Scientist: The target is a bacterial RNA-binding protein: MSKRENDSISIEDLMQLFIKENNLTKGMQKIKIEETWSKMMGPGVATHTSAVKLQNKTLLIHLTSSVLREELSYGKEKIIKMMNEEIGEEIITKLMLV

The starting antibody Fv is: VH: QVQLVESGPGLVQPSQSLSITCTVSGFTRTNYQAHWVRQSPGKGLEWLGVIYPWDGTDYNAAFISRLSITKDNSKSQVFFKMNSLQPNDTAVYYCDRRDIPSDDVNYWGQGTLVTVSA VL: DVLMTQSPLSLPVSLGDQASISCRSSQTLVNKLGITKLEWYLQKPGQSPKLLIYKASNRGYGVPDRFSGSGSGTDFTLKISRVEAEDLGVYYCFQSVTVSHTFGGGTKLEIK

Predicted structure:
């Protein structure tokens, strides 16, 4: 006779809830970052963006235009703030435009 | 309830400038795109331009030489300016706000009719 | 500019019919990050446009499930499974993959 099958949450169920709430799949995070970047910056920037990666709190943006890299370099702190606001709390501390 | 209201002059003389203010009320997200769209009487929608959260802008190529979009987030306002109006610029002008990252909701104003006298 | 060609220009239907509206673009609407930048709007008589579909196939907030979007690349379709009176108006496709964004010319859905 199982104890509290009708009344209780199993440890496995609790772990599943915890995993769902506290973990994002790497694929879902990448998609969210890419969509946020595209909408935040617009197609003028997005057509020159060949890669968007987040690693060790560094957001790496691969740009195919050196003029655009220079133009965006003046607003790095603003971009970091705006991206963190939409992706999550302070998950980005550095922005690299390469 | 999020509401957008366009405020413009109604009647404009040829070769003058048009200024329209889009004022947002209600609770919204902090990052957004603000688009401007017009519709000539009996015709379809024509996209004019957009301002992004980073203050960058994109414009319809046909209008880029006479169009300027700016914003003041402290007043919840977006500003549209177009120079050198002619009678064929007579249209209803809309502002359209798109919050980021959510794509599923766009907020449109009711539009303001701008008539350029012949 | 990206040319957005809608067909038909006018679509007369009876209430309860299925309706299908086409939008074809002169270039792909998928950006370099793999995001499809195609939207559908409905403008009812005397009203502002309202978002129906974003990213080609996702319904906007509060949009009934009788509306569906499909297609990829350059060919897109909006379907209404059973037309209701409140569905009448002009339907526009819209692209934002390029700097100069473009609406389609519109498709008027009207009762026979």
């Amino acid at each position: 006779m199982s104890k509290r099958e009708n009344d209780s949450i199993s440890i496995e169920d609790l772990m599943q809830l915890f995993i769902k709430e506290n973990n994002l799949t790497k694929g879902m995070q990448k998609i969210k970052i890419e969509e946020t970047w595209s909408k935040m910056m617009g197609p003028g920037v997005a057509t020159h963006t060949s890669a968007v990666k987040l690693q060790n709190k560094t957001l790496l943006i691969h740009l195919t235009s050196s003029v655009l890299r220079e133009e965006l370099s003046y607003g790095k702190e603003k971009i970091i703030k705006m991206m963190n606001e939409e992706i999550g709390e302070e998950i980005i501390t550095k922005l690299m435009l390469v | 309830q999020v509401q957008l209201v366009e405020s413009g002059p109604g009647l404009v003389q040829p070769s003058q400038s048009l200024s329209i203010t889009c004022t947002v009320s209600g609770f919204t997200r902090t990052n957004y795109q603000a688009h401007w769209v017009r519709q000539s009487p009996g015709k379809g929608l024509e996209w004019l331009g957009v301002i992004y959260p980073w203050d960058g802008t994109d414009y319809n190529a046909a209008f880029i030489s006479r169009l300027s979009i700016t914003k003041d987030n402290s007043k919840s306002q977006v500003f549209f300016k177009m120079n050198s109006l002619q009678p064929n610029d007579t249209a209803v002008y809309y502002c359209d706000r798109r919050d980021i990252p959510s794509d599923d909701v766009n907020y449109w104003g009711q539009g303001t009719l701008v008539t350029v006298s012949a | 500019d990206v040319l957005m060609t809608q067909s038909p220009l006018s679509l007369p239907v009876s209430l309860g019919d299925q309706a299908s509206i086409s939008c074809r673009s002169s270039q792909t609407l998928v950006n370099k990050l793999g995001i499809t930048k195609l939207e559908w709007y409905l403008q009812k008589p005397g009203q502002s446009p309202k978002l129906l579909i974003y990213k080609a196939s996702n319904r906007g907030y509060g949009v009934p499930d009788r509306f569906s979007g499909s297609g990829s690349g350059t060919d897109f379709t909006l379907k209404i499974s059973r037309v209701e009176a409140e569905d009448l108006g002009v339907y526009y496709c819209f692209q934002s993959v390029t700097v100069s964004h473009t609406f389609g010319g519109g498709t008027k859905l009207e009762i026979k």

Colleague: Every structure and outcome here is computed, so real binding may differ.

Scientist: Numbering sequentially along each chain, is heavy-chain I100V/S102N predicted to gain or lose affinity?

Colleague: Likely neither. Val100 lies against the target's Lys39, Met40 and Glu86 just as isoleucine does. Position 102 hydrogen-bonds to Lys39 through its backbone, which asparagine can also do. The starting design remains the incumbent.

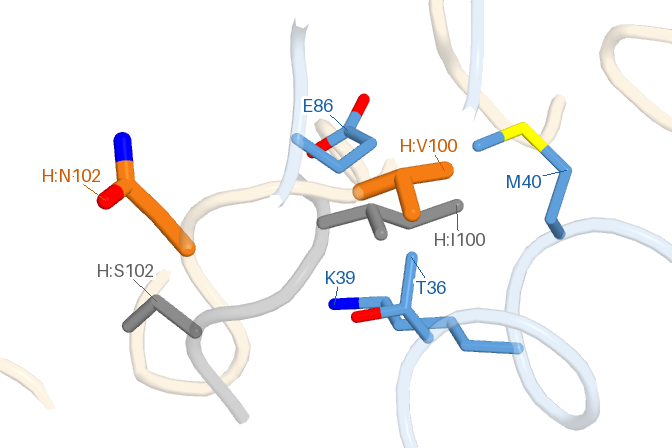
Heavy-chain I100V/S102N near target Lys39, Met40 and Glu86, with old side chains gray, new ones orange and target residues blue. The close-ups each come from a single predicted structure, whose polar contacts are dashed; the text counts only contacts that most of the models share.

Scientist: Do heavy-chain N31W and light-chain I35S together make the binder less sticky?

Colleague: Yes, less sticky by prediction. Asn31 in CDR-H1 hydrogen-bonds to the target's Glu85 and Glu86. The bulkier tryptophan keeps the Glu85 bond but trades contact with Met40 and Glu86 for Lys78 and Met82. Ser35 loses isoleucine's contact with target Glu35. Either replacement could be responsible.

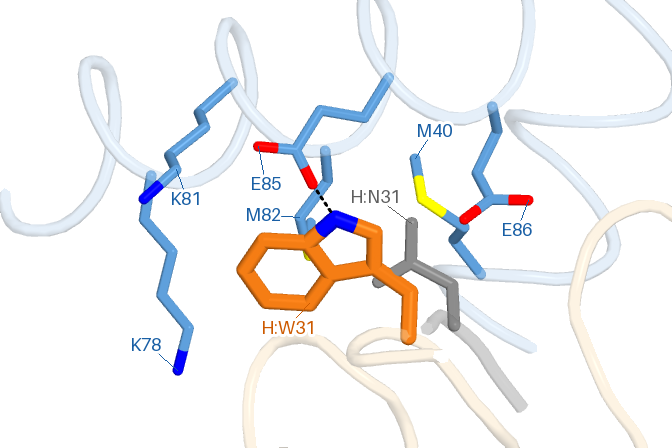
Heavy-chain N31W near target Lys78, Met82, Glu85 and Glu86.

Scientist: Does light-chain N31Y improve predicted binding?

Colleague: No, predicted binding stays about the same. Tyrosine gives up this CDR-L1 asparagine's hydrogen bond to target Ser38 and only grazes the surface. Light-chain Lys32 gains bonds to the target backbone at Ala46 and Thr49, which may compensate.

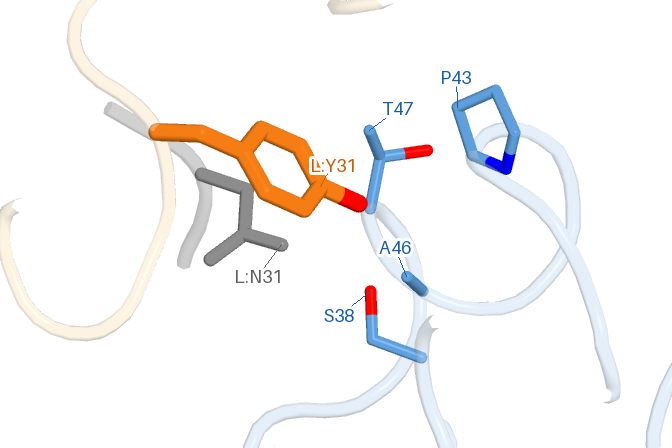
Light-chain N31Y near target Ser38, Pro43, Ala46 and Thr47.

Scientist: Is weaker binding predicted for heavy-chain W54F?

Colleague: Yes, much weaker binding is predicted. Trp54 in CDR-H2 rests on the target's Met41 and Met82 and hydrogen-bonds to the backbone at Met40 and Met41. Phenylalanine is smaller and lacks the ring NH, so both features may matter, though the variant has no reliable pose to inspect.

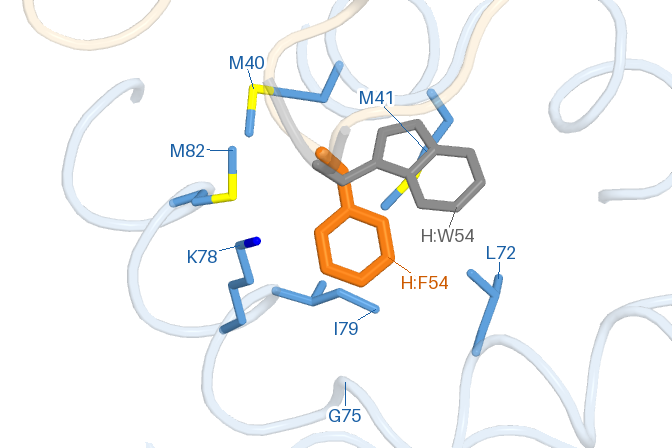
Heavy-chain W54F near target Met40, Met41, Leu72 and Met82.

Scientist: True or false: heavy-chain N31S/D58M would outperform the incumbent.

Colleague: False, it is predicted to underperform badly, with no dependable pose. Serine may be too short to reproduce Asn31's bonds to the target glutamates. Asp58 only brushes target Pro43 and Gly44, but its replacement could contribute too.

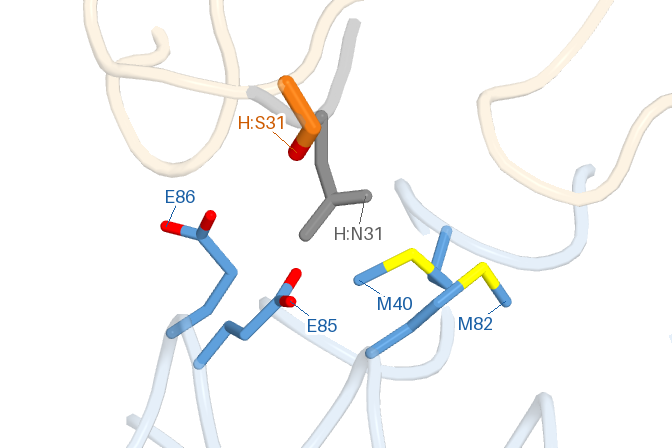
Heavy-chain N31S, laid onto the earlier design's pose, near target Met40, Met82, Glu85 and Glu86.

Scientist: What is the net effect of heavy-chain Y52R?

Colleague: A large predicted loss, and the binder can no longer be placed with confidence. Tyr52 in CDR-H2 covers the target's Met41, Gly42 and Pro43. A flexible, charged arginine is probably a poor substitute for a flat ring on that uncharged turn.

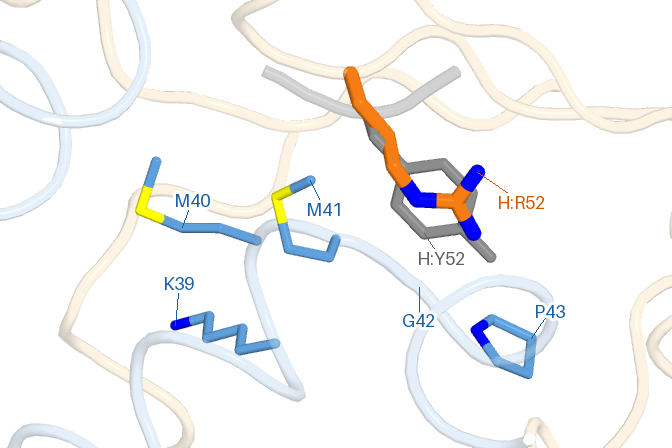
Heavy-chain Y52R near target Met41, Gly42 and Pro43.

Scientist: Is light-chain K32R expected to gain or lose affinity?

Colleague: Predicted affinity holds. Both long, positive side chains lie against target Thr47 and hydrogen-bond to its backbone, so they appear interchangeable here.

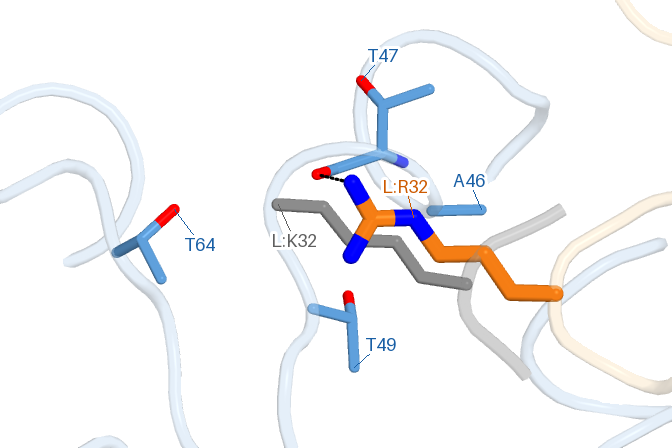
Light-chain K32R near target Ala46, Thr47 and Thr49.

Scientist: Does heavy-chain R29S/D103S make it less sticky?

Colleague: Yes, it is modelled as less sticky. Arg29 in CDR-H1 forms a salt bridge with target Glu86, and Asp103 in CDR-H3 forms one with target Lys39. Neutral serines sustain neither, and this round cannot separate the two losses.

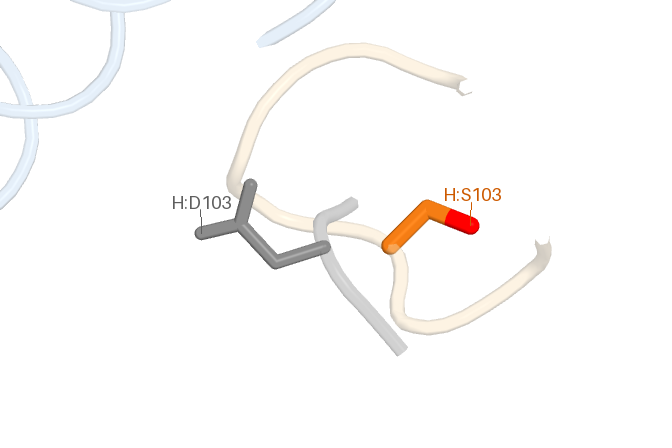
Heavy-chain D103S, with the old binder laid onto the new pose and no target residue close enough to draw.

Scientist: Is light-chain V99T predicted to bind better?

Colleague: Yes, predicted binding goes up, making this the new incumbent. Valine in CDR-L3 only skims target Pro43 and Gly44, whereas the similarly shaped threonine settles against Pro43. That closer fit may explain the gain, although heavy-chain Asp99 and Ser102 lose backbone bonds to target Lys39.

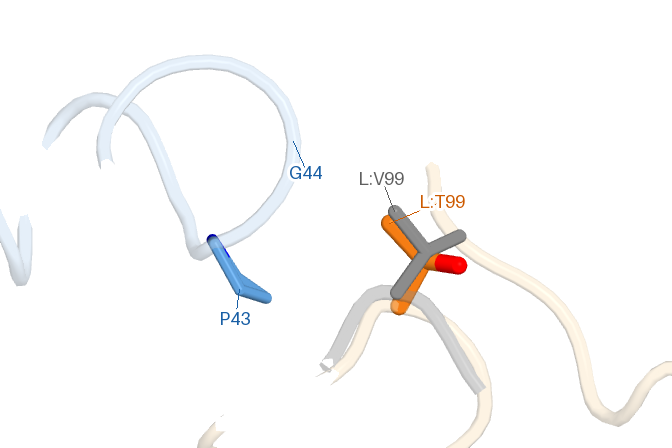
Light-chain V99T near target Pro43 and Gly44.

Scientist: Is weaker binding expected from heavy-chain R98H?

Colleague: No, better binding is expected, and the replacement is carried forward. Arg98 in CDR-H3 has no consistent target contact, and histidine just reaches target Lys39. The benefit may be indirect: heavy-chain Asp99 regains its backbone bond to Lys39, and removing a positive charge near that lysine could help.

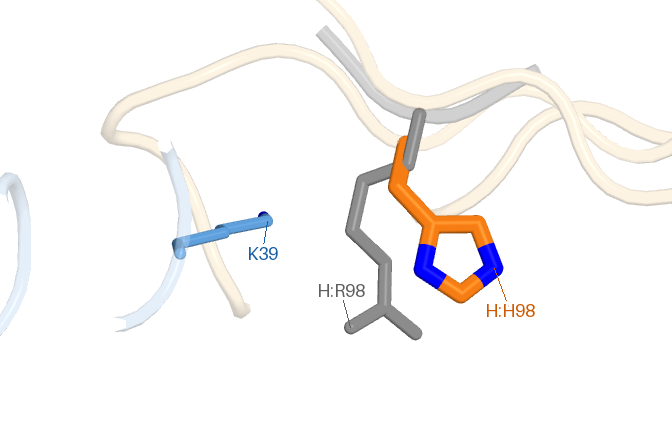
Heavy-chain R98H near target Lys39.

Scientist: True or false: heavy-chain Y52N would outperform the incumbent.

Colleague: False, it is expected to fall far short. Asparagine touches target Met41 and Gly42 but loses Pro43, and hydrogen bonds to target Glu85, Met40 and Ser38 disappear elsewhere. As with arginine, the missing aromatic ring seems the likely cause.

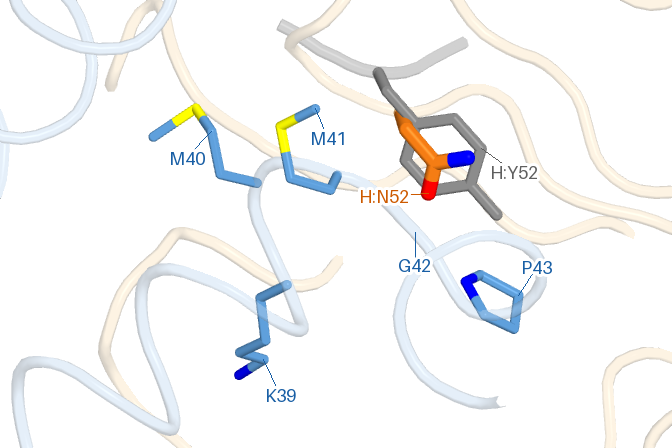
Heavy-chain Y52N near target Met41, Gly42 and Pro43.

Scientist: What is the net effect of light-chain L33D?

Colleague: No net effect is predicted. Leucine's contacts with target Thr49 and Val52 give way to a hydrogen bond with Ser38, and the aspartate sits near the similarly charged Glu34. The gains and costs apparently balance, so the incumbent keeps leucine.

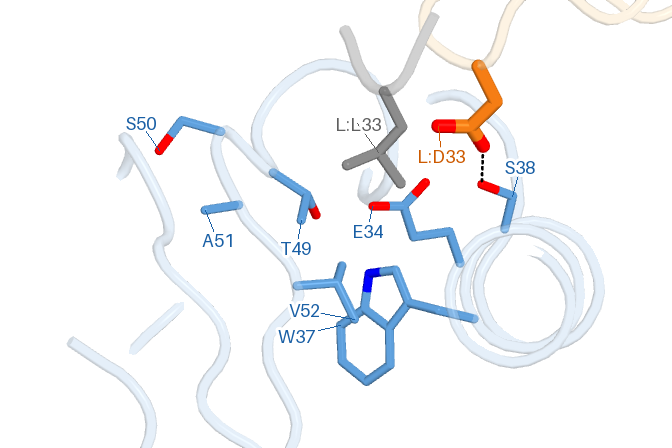
Light-chain L33D near target Glu34, Ser38, Thr49 and Val52.

Scientist: Is light-chain T99A predicted to gain or lose affinity?

Colleague: It is predicted to lose affinity. Alanine hardly reaches target Pro43. Since valine also makes only faint contact and does less well than threonine, a snug fit against that proline seems to matter.

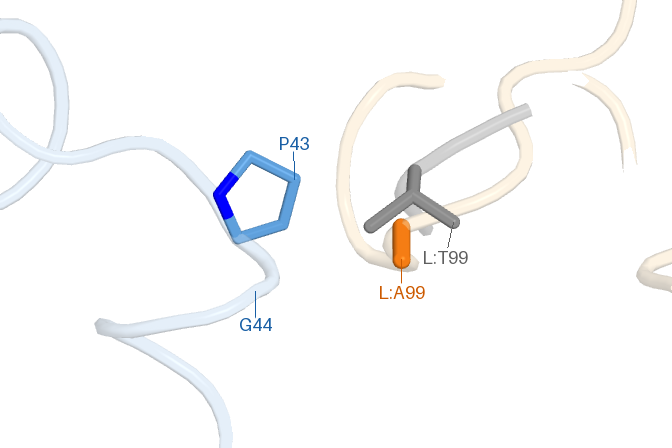
Light-chain T99A near target Pro43 and Gly44.

Scientist: Does heavy-chain D103L make it less sticky?

Colleague: Yes, the prediction is less sticky. Leucine removes a negative charge near target Glu35 and lies against Lys39, but cannot form the salt bridge. That charge pair appears to outweigh the repulsion, consistent with the earlier round that put serine here.

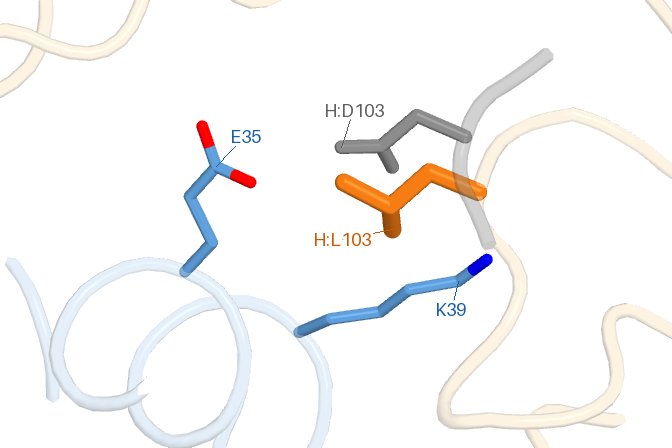
Heavy-chain D103L near target Glu35 and Lys39.

Scientist: Does light-chain I35V improve modelled binding?

Colleague: No, computed binding is about the same. The shorter valine keeps only a trace of isoleucine's contact with target Glu35, suggesting that close packing there adds little.

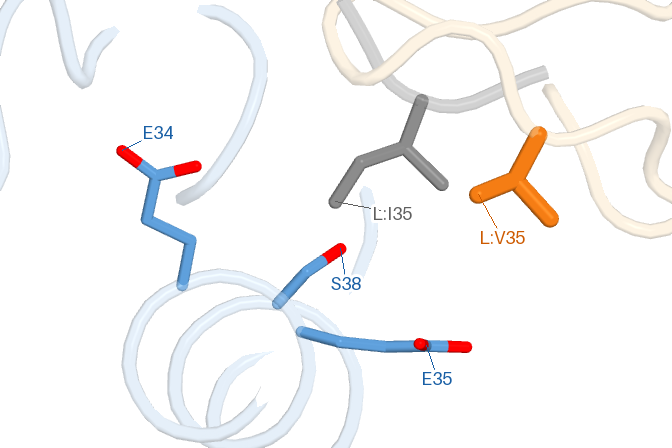
Light-chain I35V near target Glu34, Glu35 and Ser38.

Scientist: Is weaker binding predicted for heavy-chain T57K/P101R?

Colleague: No, stronger binding is predicted, and both replacements join the incumbent. Pro101 in CDR-H3 simply rests on target Glu86. Arginine adds a salt bridge and a backbone hydrogen bond to that residue, and also bonds to the backbone of Glu85. Position 57 has no lasting target contact before or after, so arginine is the likelier contributor, but neither is tested alone.

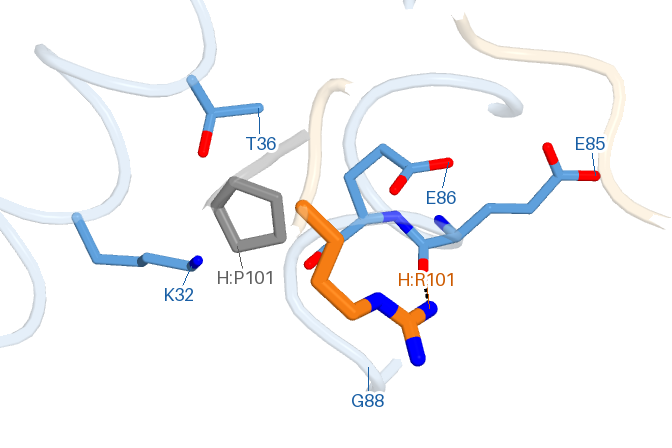
Heavy-chain P101R near target Glu85 and Glu86.

Scientist: True or false: heavy-chain Y52F/I100T would outperform the incumbent.

Colleague: False, it is predicted to underperform. Phenylalanine still covers target Met41, Gly42 and Pro43. Thr100 gains hydrogen bonds to target Lys39 and Glu86 but loses isoleucine's contact with Met40, while heavy-chain Arg101 loses its salt bridge to Glu86. That points toward the polar threonine, though the missing tyrosine hydroxyl could also matter.

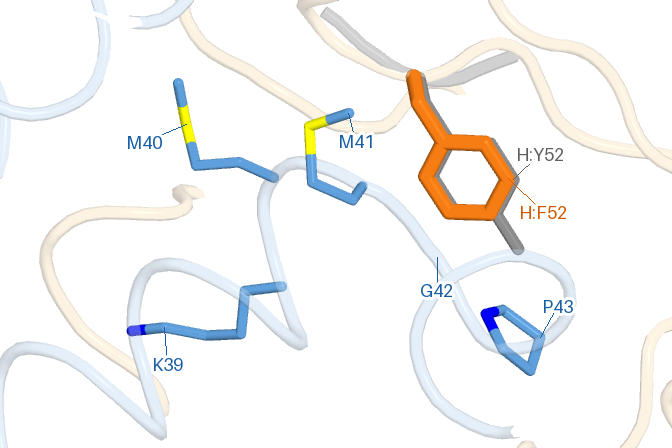
Heavy-chain Y52F near target Met40, Met41, Gly42 and Pro43.

Scientist: Which design is best overall?

Colleague: The one carrying heavy-chain T57K/R98H/P101R and light-chain V99T. It is predicted to bind far better than the start, with a confidently modelled interface.

Its sequence is: VH: QVQLVESGPGLVQPSQSLSITCTVSGFTRTNYQAHWVRQSPGKGLEWLGVIYPWDGKDYNAAFISRLSITKDNSKSQVFFKMNSLQPNDTAVYYCDRHDIRSDDVNYWGQGTLVTVSA VL: DVLMTQSPLSLPVSLGDQASISCRSSQTLVNKLGITKLEWYLQKPGQSPKLLIYKASNRGYGVPDRFSGSGSGTDFTLKISRVEAEDLGVYYCFQSVTTSHTFGGGTKLEIK

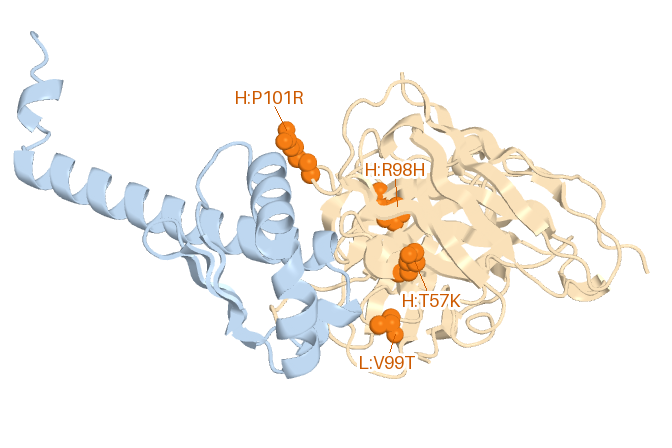
The final complex, with the target pale blue, the binder pale orange and side chains that differ from the start as orange spheres.

Scientist: What does this target want from a binder?

Colleague: The predictions favor aromatic cover around the target's Met41 to Pro43, supplied by heavy-chain Tyr52 and Trp54, with light-chain Thr99 fitted against Pro43. They also favor complementary charges: heavy-chain Asp103 for target Lys39 and, probably, Arg101 for Glu86. With less certainty, they support heavy-chain Asn31 for hydrogen bonds to the glutamates and a nonpolar residue at 100 against Met40. At heavy-chain 98, histidine is preferred to arginine.

Light-chain positions 31, 32, 33 and 35 each tolerate the single replacement tried. The changes to avoid are removing the ring at heavy-chain 52, swapping Trp54 for phenylalanine, neutralizing Asp103 and shrinking light-chain Thr99 to alanine.